# Substitutions in a minibinder against a DUF2789 domain-containing protein

The target is a DUF2789 domain-containing protein: MSPHYHRFCELFAQLGLPADVPSIAAFIQSHSPLPPATRLEDAPFWTPAQAALLREQLVDDADWAEVTDQLNLALRAARP

The starting design is a 70-residue minibinder: MSEETVEKIVNIIKRNFHKLTPSEAEDYRREFAKAKNFYEVLAALAYIFPELGISREILKRIIEEVKKVV

The predicted pose of the binder on its target:
């Protein structure tokens, strides 16, 4: 596959997080569900550097916006 | 993950995203077969979906339907 947008693993690597499927799943499981009133970039589990990256580069950047929104959806799709 | 559950997930994707090729479907079967739980399915879906260009509303529907079968 030759995507025009960044992959989920690339997003996690950019944030300095383990980017393999089991590690991403563990991250989602441990932080899901994100409360409806909390924006992804405002979540308390980000480091200050991660939050800054999301606010300044990833959420508003067209190349990253789709994949950051998909993380946002995944964090709200929690199943107890 | 069981072959039965993997097929259910792939059929959910096909029903909601008709442009899925046979080659892509086989790749997804392999990834979903490795997934041990719902959260690993979510991670595999998010790994795949940016490459397919699936809209937010379609992705949300796929996730909700997958939740029911996993």
């Amino acid at each position: 596959m030759s995507p025009h947008y960044h992959r989920f693993c690339e997003l996690f690597a950019q944030l300095g997080l383990p980017a393999d499927v089991p590690s991403i799943a563990a991250f989602i499981q441990s932080h899901s569900p994100l409360p409806p009133a909390t924006r992804l970039e405002d979540a308390p589990f980000w480091t200050p550097a991660q939050a800054a990256l999301l606010r300044e580069q990833l959420v508003d950047d067209a190349d990253w916006a789709e994949v950051t929104d998909q993380l946002n959806l995944a964090l709200r799709a929690a199943r107890p | 993950m069981s072959e039965e559950t993997v097929e259910k997930i792939v059929n959910i994707i096909k029903r909601n995203f008709h442009k899925l090729t046979p080659s892509e479907a086989e790749d997804y079967r392999r990834e979903f077969a490795k997934a041990k739980n719902f959260y690993e399915v979510l991670a595999a879906l998010a790994y795949i979906f940016p490459e397919l260009g699936i809209s937010r509303e379609i992705l949300k529907r796929i996730i909700e339907e997958v939740k029911k079968v996993v």

The site is mostly helical, with hydrophobic target residues such as Phe8, Ile24, Ile28 and Leu73 bordered by loops carrying Arg7 and Arg79. The binder meets it with helices 3 and 4. All structures here are predicted, and every verdict on binding is computed from their interfaces rather than measured. Each mutant is made from, and compared with, the best design so far, which I call the template. Substitutions are always in the binder.

1. My read on Y39I with R56H is a predicted loss in affinity. In the template, Tyr39 on helix 3 lies against target Ala25, Ile28 and Gln29 and hydrogen-bonds to the Arg79 backbone, while Arg56 on helix 4 forms a salt bridge with target Asp69. The mutant cannot be placed reliably, so I cannot divide the blame. The starting design remains the template.

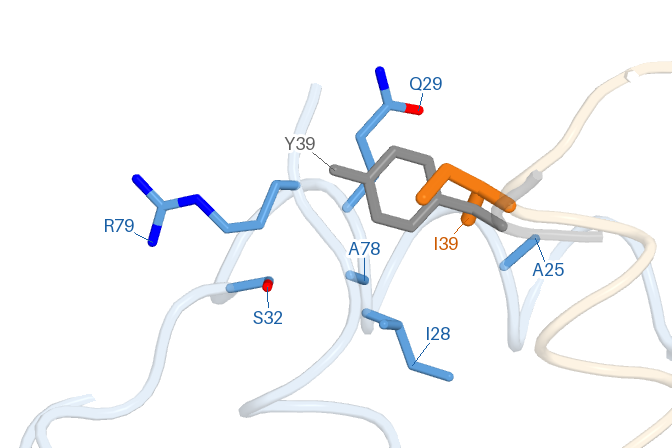
Y39I, with the old side chain in gray, the new one in orange, and target residues including Ala25, Ile28 and Gln29 in blue. The close-ups each come from a single predicted structure, whose polar contacts are dashed; the text counts only contacts that most of the models share.

2. With Y47E and L59F, predicted target engagement improves. Tyr47 on helix 3 rests on target Cys9; Glu47 keeps that contact, hydrogen-bonds to the Cys9 backbone and forms a salt bridge with target Arg7. Phe59 on helix 4 touches target Gln70 and Leu73, just as leucine does. The glutamate looks the likelier contributor, though the pair is not separated. Both substitutions enter the template.

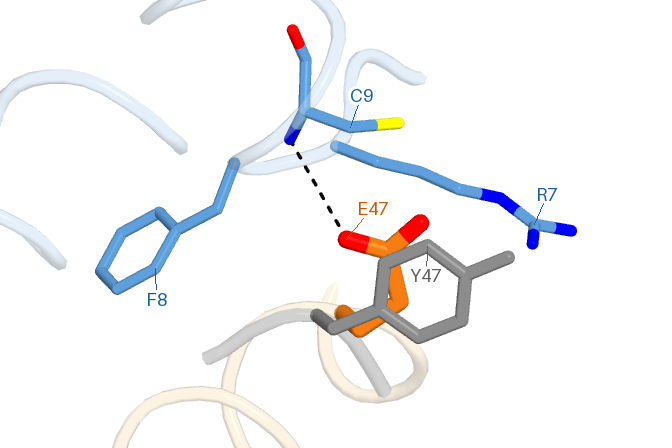
Y47E beside target Arg7, Phe8 and Cys9.

3. The mutant carrying A44I and K67R is judged about equivalent to the template in modelled binding. Ile44 on helix 3 reaches target Val21, where alanine has no steady partner. On helix 4, Lys67 only grazes the target's C-terminal loop, whereas Arg67 hydrogen-bonds to its backbone at Ala78. The added contacts bring no clear benefit, and this mutant is set aside.

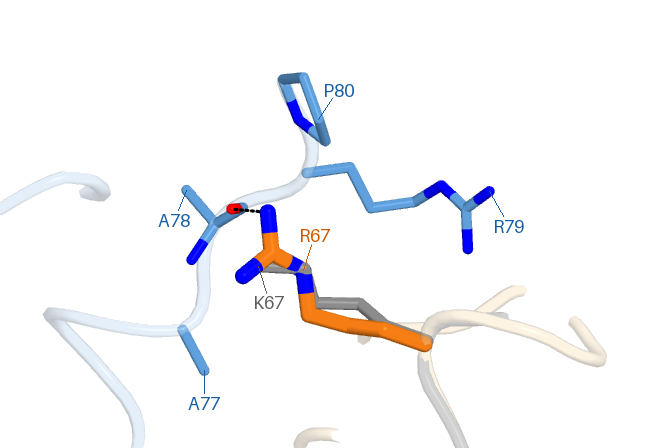
K67R beside target Ala77, Ala78, Arg79 and Pro80.

4. P50L with F59S versus the template: a large predicted advantage to the mutant. Pro50 on helix 3 touches target Tyr5 and Gln70, while Leu50 fits among target Phe8, Glu66, Val67 and Gln70. Ser59 trades packing on target Gln70 and Leu73 for a hydrogen bond to Gln70, and binder Ile63 picks up Leu73. Leucine plausibly fills a hydrophobic recess and suits the helix better than proline, but the credit belongs to the pair. Both are carried forward.

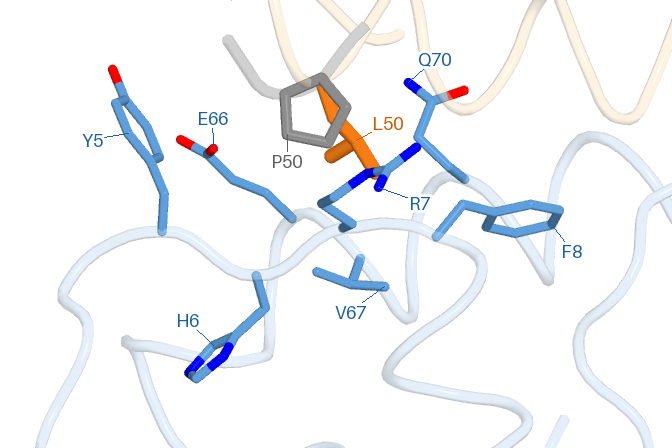
P50L among target Phe8, Glu66, Val67 and Gln70.

5. The model suggests that E47K leaves affinity far lower than before. In the template, Glu47 pairs with target Arg7 and hydrogen-bonds to the backbone of Phe8 and Cys9; lysine holds no steady contact. Those two target residues begin a helix, where exposed amides welcome a carboxylate. A positive charge probably suits neither them nor the neighbouring arginine.

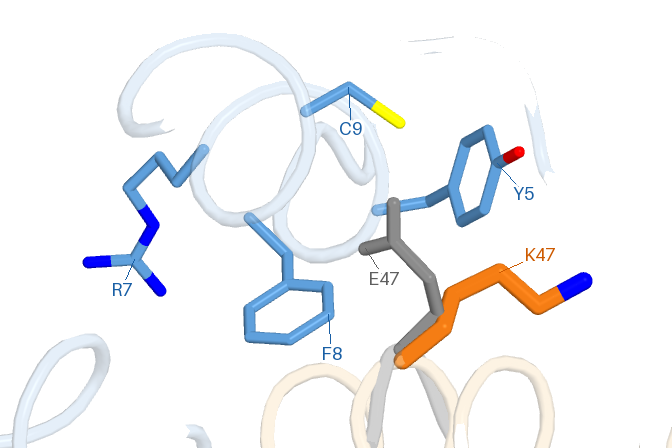
E47K beside target Arg7, Phe8 and Cys9.

6. The mutant with Y39P and E47M is expected to bind far less strongly. Pro39 loses target Ile28. Met47 finds packing on target Tyr5, Phe8 and Val21 but gives up the salt bridge and backbone hydrogen bonds. Either loss could matter, and the new hydrophobic contacts apparently do not make up the difference.

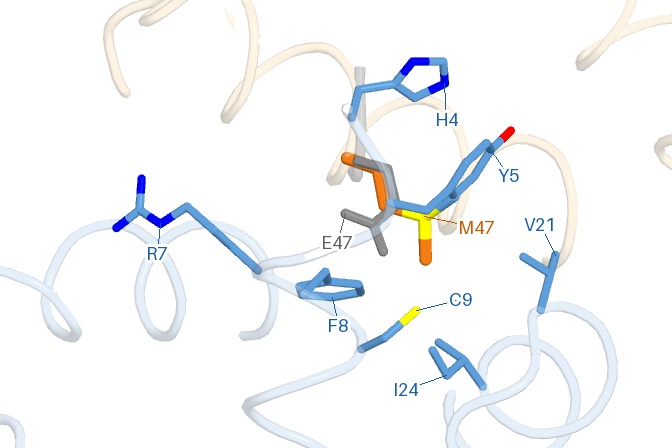
E47M with target Tyr5, Arg7, Phe8 and Val21.

7. I read Y39L as a large loss in predicted affinity. Leucine keeps target Ala25 and Gln29 and adds Ala78, but misses Ile28. Elsewhere, binder Lys67 loses its hydrogen bond to the target Ala78 backbone, and binder Arg56 comes close to the like charge of target Arg76. This single substitution suggests that hydrophobicity alone is not enough at position 39.

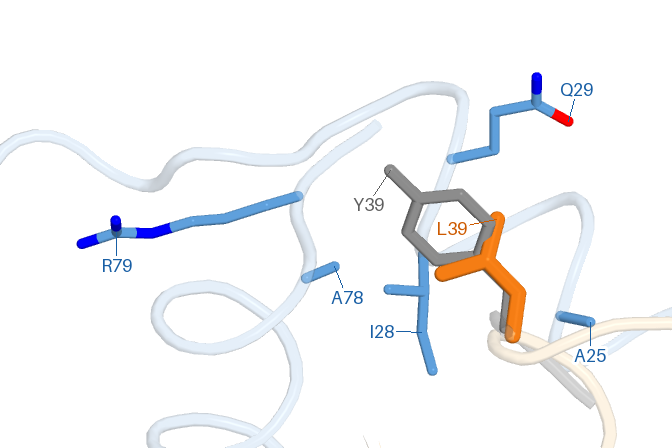
Y39L against target Ala25, Ile28, Gln29 and Ala78.

8. With L42R and L50E, computed engagement is greatly reduced. The template's two helix 3 leucines cover nonpolar surface, Leu42 on target Ala77 and Leu50 by target Phe8 and Val67. The mutant has no dependable binding geometry. I suspect that burying charges is costly here, particularly a glutamate next to target Glu66.

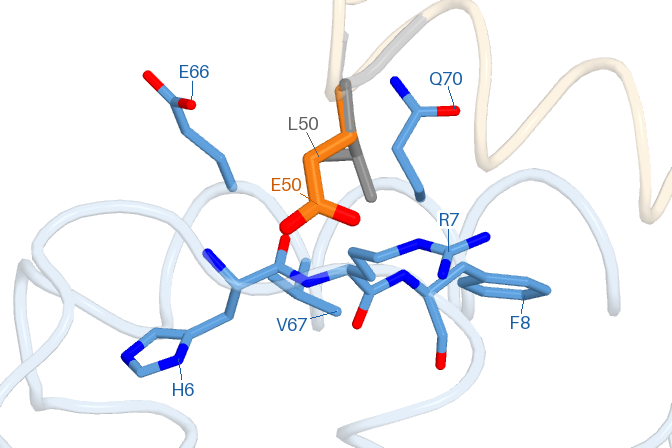
L50E laid onto the template's pose, near target Phe8, Glu66, Val67 and Gln70.

9. Y39V is judged far worse than the template in modelled binding. Valine retains target Ile28 and Gln29 but loses Ala25, and binder Lys67 again lets go of target Ala78. Touching Ile28 is therefore not sufficient. Tyrosine's merit seems to be a ring large enough to span all three residues of that patch.

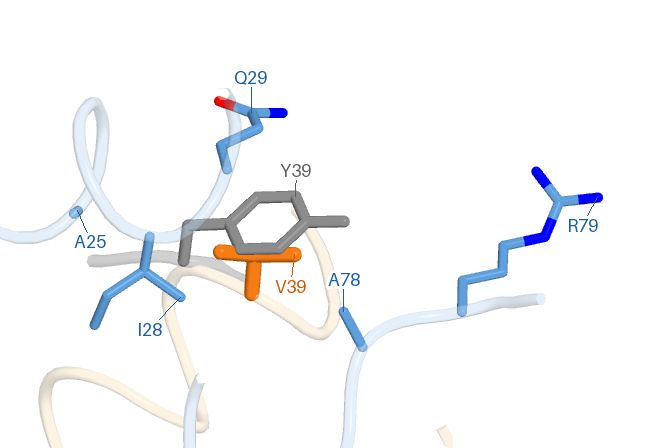
Y39V against target Ala25, Ile28 and Gln29.

10. F38L with F49L versus the template: the predicted advantage goes to the template. On helix 3, Phe38 leans on target Arg79 and Phe49 on target Gln70. Leu38 has no lasting contact, and Leu49 only brushes Gln70. The smaller side chains seem to fall short, although their separate costs are unknown.

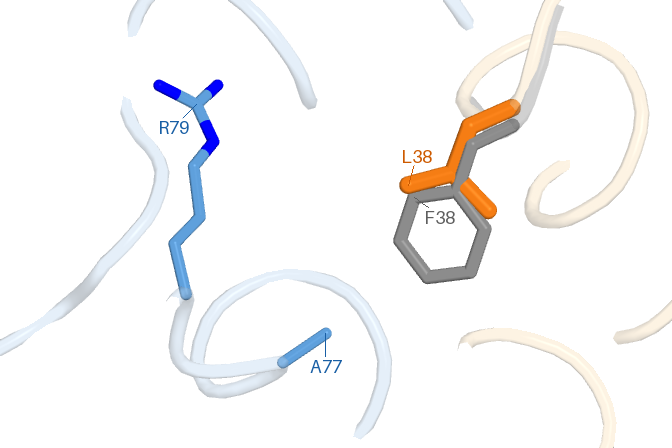
F38L beside target Ala77 and Arg79.

11. The model puts affinity far lower after E40R and F49E. The template's Glu40, on helix 3, sits against target Val21, Pro22 and Ala25, and its Phe49 against target Gln70. No convincing complex emerges for the mutant. The charge reversal, the exchange of a ring for a carboxylate, or both could be responsible.

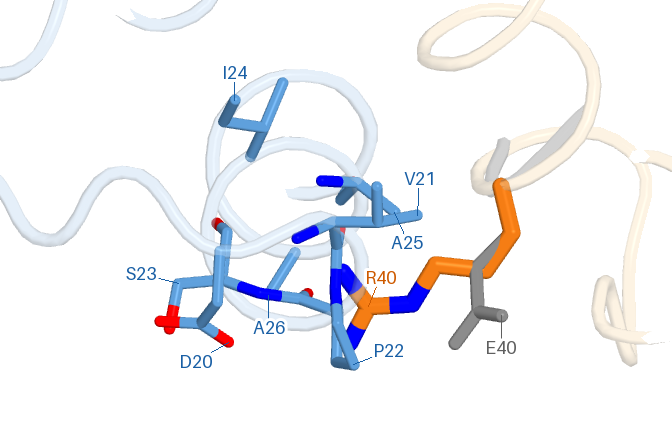
E40R laid onto the template's pose, near target Val21, Pro22 and Ala25.

12. The mutant with Y39A and E47M is predicted to bind much less strongly. Ala39 reaches only target Ala25, leaving Ile28 and Gln29. Met47 again exchanges glutamate's polar bonds for packing on target Tyr5, Phe8 and Val21. Both positions are sensitive on their own, so both probably contribute.

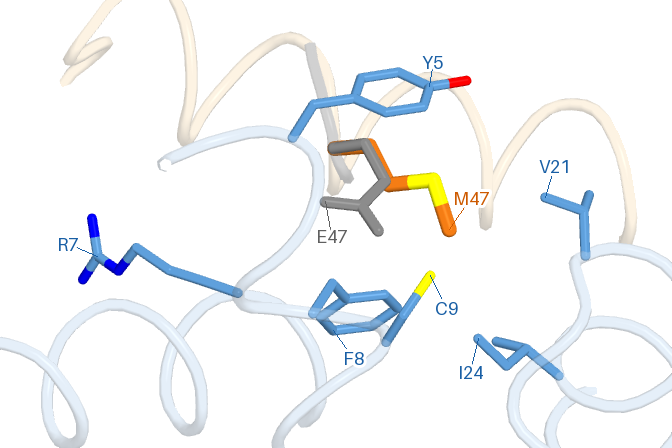
E47M among target Tyr5, Arg7, Phe8, Cys9 and Val21.

13. For A46I with R56A, my read is a predicted loss in affinity. Ala46 on helix 3 touches target Phe8, and isoleucine extends to Gln70 and Ala74 as well. Ala56 forfeits the salt bridge to target Asp69 and scarcely reaches the surface. The cost may come from the missing charge pair or from crowding at position 46.

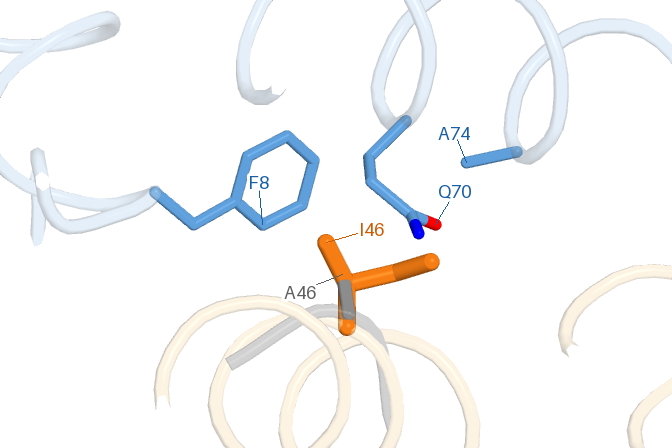
A46I among target Phe8, Gln70 and Ala74.

14. With Y39M and L50N, modelled engagement falls sharply. The template loses both the ring over target Ala25, Ile28 and Gln29 and the leucine by target Phe8 and Val67. The mutant's placement is too uncertain to read contacts from, but flexible methionine and polar asparagine are plausibly poor stand-ins.

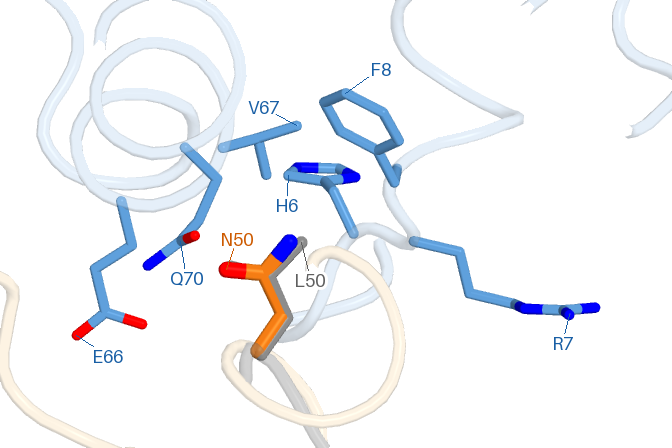
L50N laid onto the template's pose, near target Phe8, Glu66, Val67 and Gln70.

15. The mutant with E47D and I54G is judged far worse in computed binding. Asp47 keeps the hydrogen bond to the target Phe8 backbone but loses Cys9 and the Arg7 salt bridge, suggesting that length matters as well as charge. Binder Ile54, in a loop, only skims target Gln70, and glycine makes no steady contact. Glycine may also loosen that loop, so aspartate cannot take all the blame.

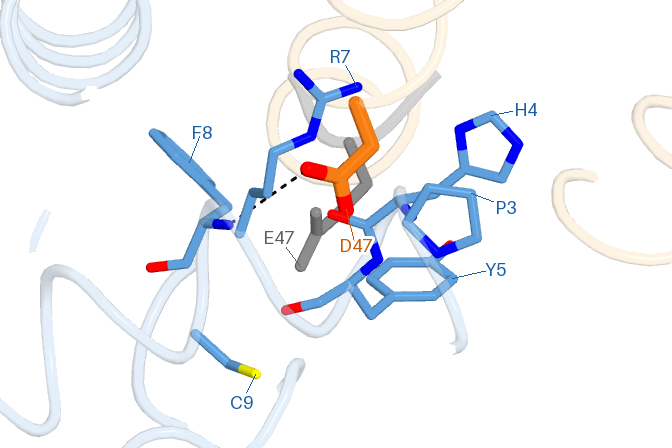
E47D beside target Arg7, Phe8 and Cys9.

16. N37V with K67W versus the template: a large predicted advantage to the template. Binder Asn37, in the loop before helix 3, hardly meets target Ala25, while Lys67 bonds to the target Ala78 backbone. The mutant finds no reliable orientation, so contacts cannot explain the result. A lost helix cap or an ill-fitting tryptophan are only guesses.

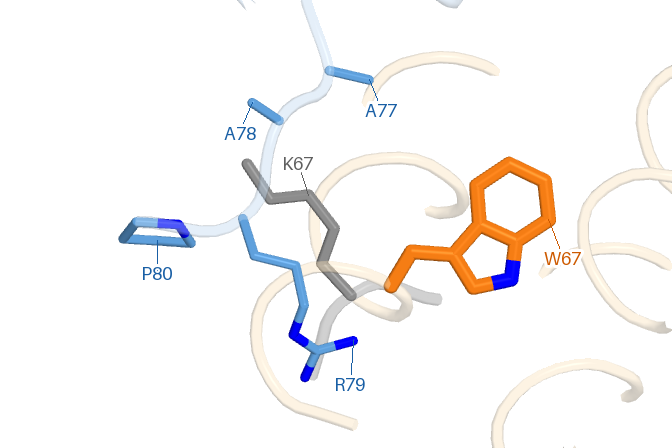
K67W laid onto the template's pose, near target Ala77, Ala78 and Arg79.

17. The model suggests that F38W lowers affinity. Tryptophan keeps phenylalanine's contact with target Arg79 and adds a hydrogen bond to the Ala77 backbone. However, binder Glu47 loses its salt bridge to target Arg7, and binder Ile63 leaves target Leu73. The bigger ring may shift the binder enough to outweigh its local gain.

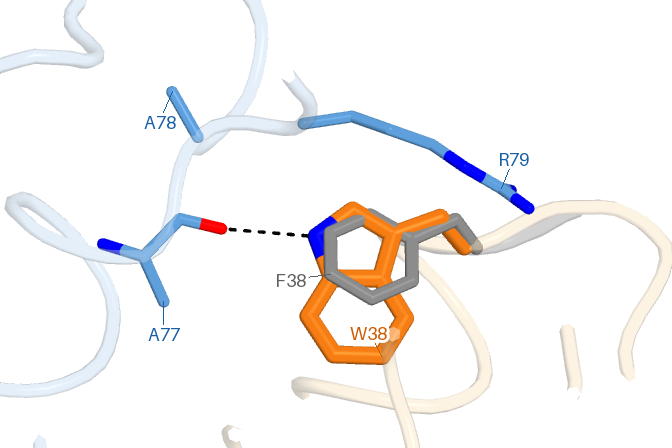
F38W beside target Ala77, Ala78 and Arg79.

18. The K67R mutant is expected to bind more strongly. Lysine's hydrogen bond to the target Ala78 backbone gives way to packing along Ala78 and Arg79, perhaps because arginine offers the loop a broader surface. The tie in mutant 3 may reflect the accompanying A44I or the different template. Arg67 is carried forward.

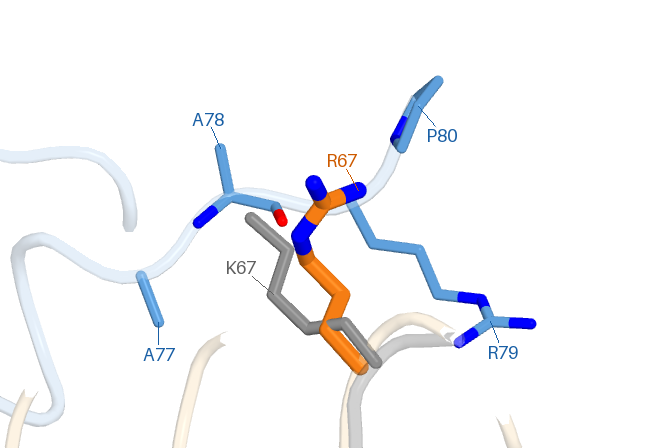
K67R along target Ala77, Ala78, Arg79 and Pro80.

19. My read on A46L is a large predicted loss in affinity. Leucine adds target Gln70 and Ala74 to alanine's contact with Phe8, but binder Ser59 loses its hydrogen bond to target Gln70, and binder Arg56 comes off target Leu73. Extra bulk here probably props the interface apart, which would also fit the isoleucine in mutant 13.

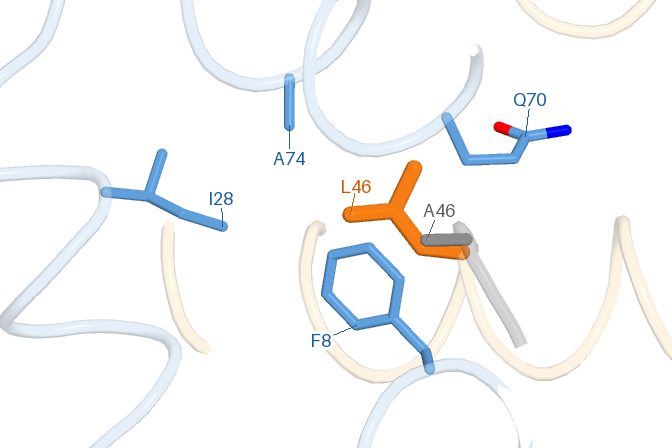
A46L among target Phe8, Ile28, Gln70 and Ala74.

The best design overall is mutant 18, which differs from the start by Y47E, P50L, L59S and K67R. Its interface is confidently modelled, and its predicted binding is far better than that of the starting design.

Its sequence is: MSEETVEKIVNIIKRNFHKLTPSEAEDYRREFAKAKNFYEVLAALAEIFLELGISREISKRIIEEVRKVV

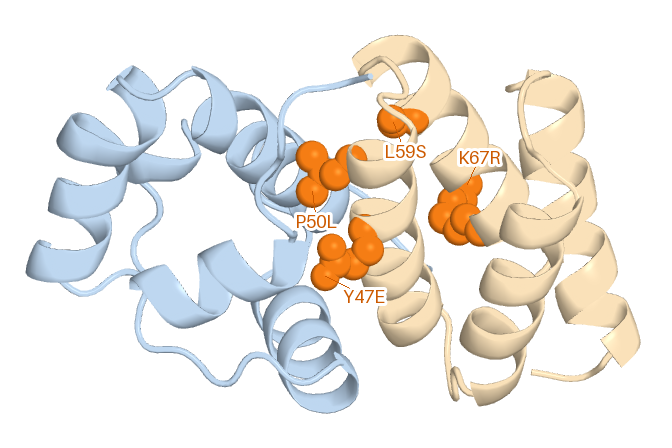
The whole final complex, with the target in pale blue, the binder in pale orange and the side chains that differ from the start as orange spheres.

The predictions favor a binder anchored by three residues on helix 3. Position 39 wants a tyrosine spanning target Ala25, Ile28 and Gln29. Position 47 wants a glutamate lying against target Arg7 and bonding to the backbone of Phe8 and Cys9. Position 50 wants a hydrophobic side chain such as leucine beside target Phe8 and Val67. Around these, the favored design keeps a small alanine at 46 and phenylalanines at 38 and 49. On helix 4, it pairs Arg56 with target Asp69, bonds Ser59 to target Gln70 and lays Arg67 along the target's C-terminal loop. The evidence for positions 49, 50, 56 and 59 comes only from paired substitutions.

The predictions disfavor smaller aliphatic residues at 39, a positive charge at 47, added bulk at 38 or 46, and probably polar or charged residues at 50. An extra local contact is not enough to justify a substitution, since a larger side chain can gain one while disturbing polar bonds elsewhere in the interface.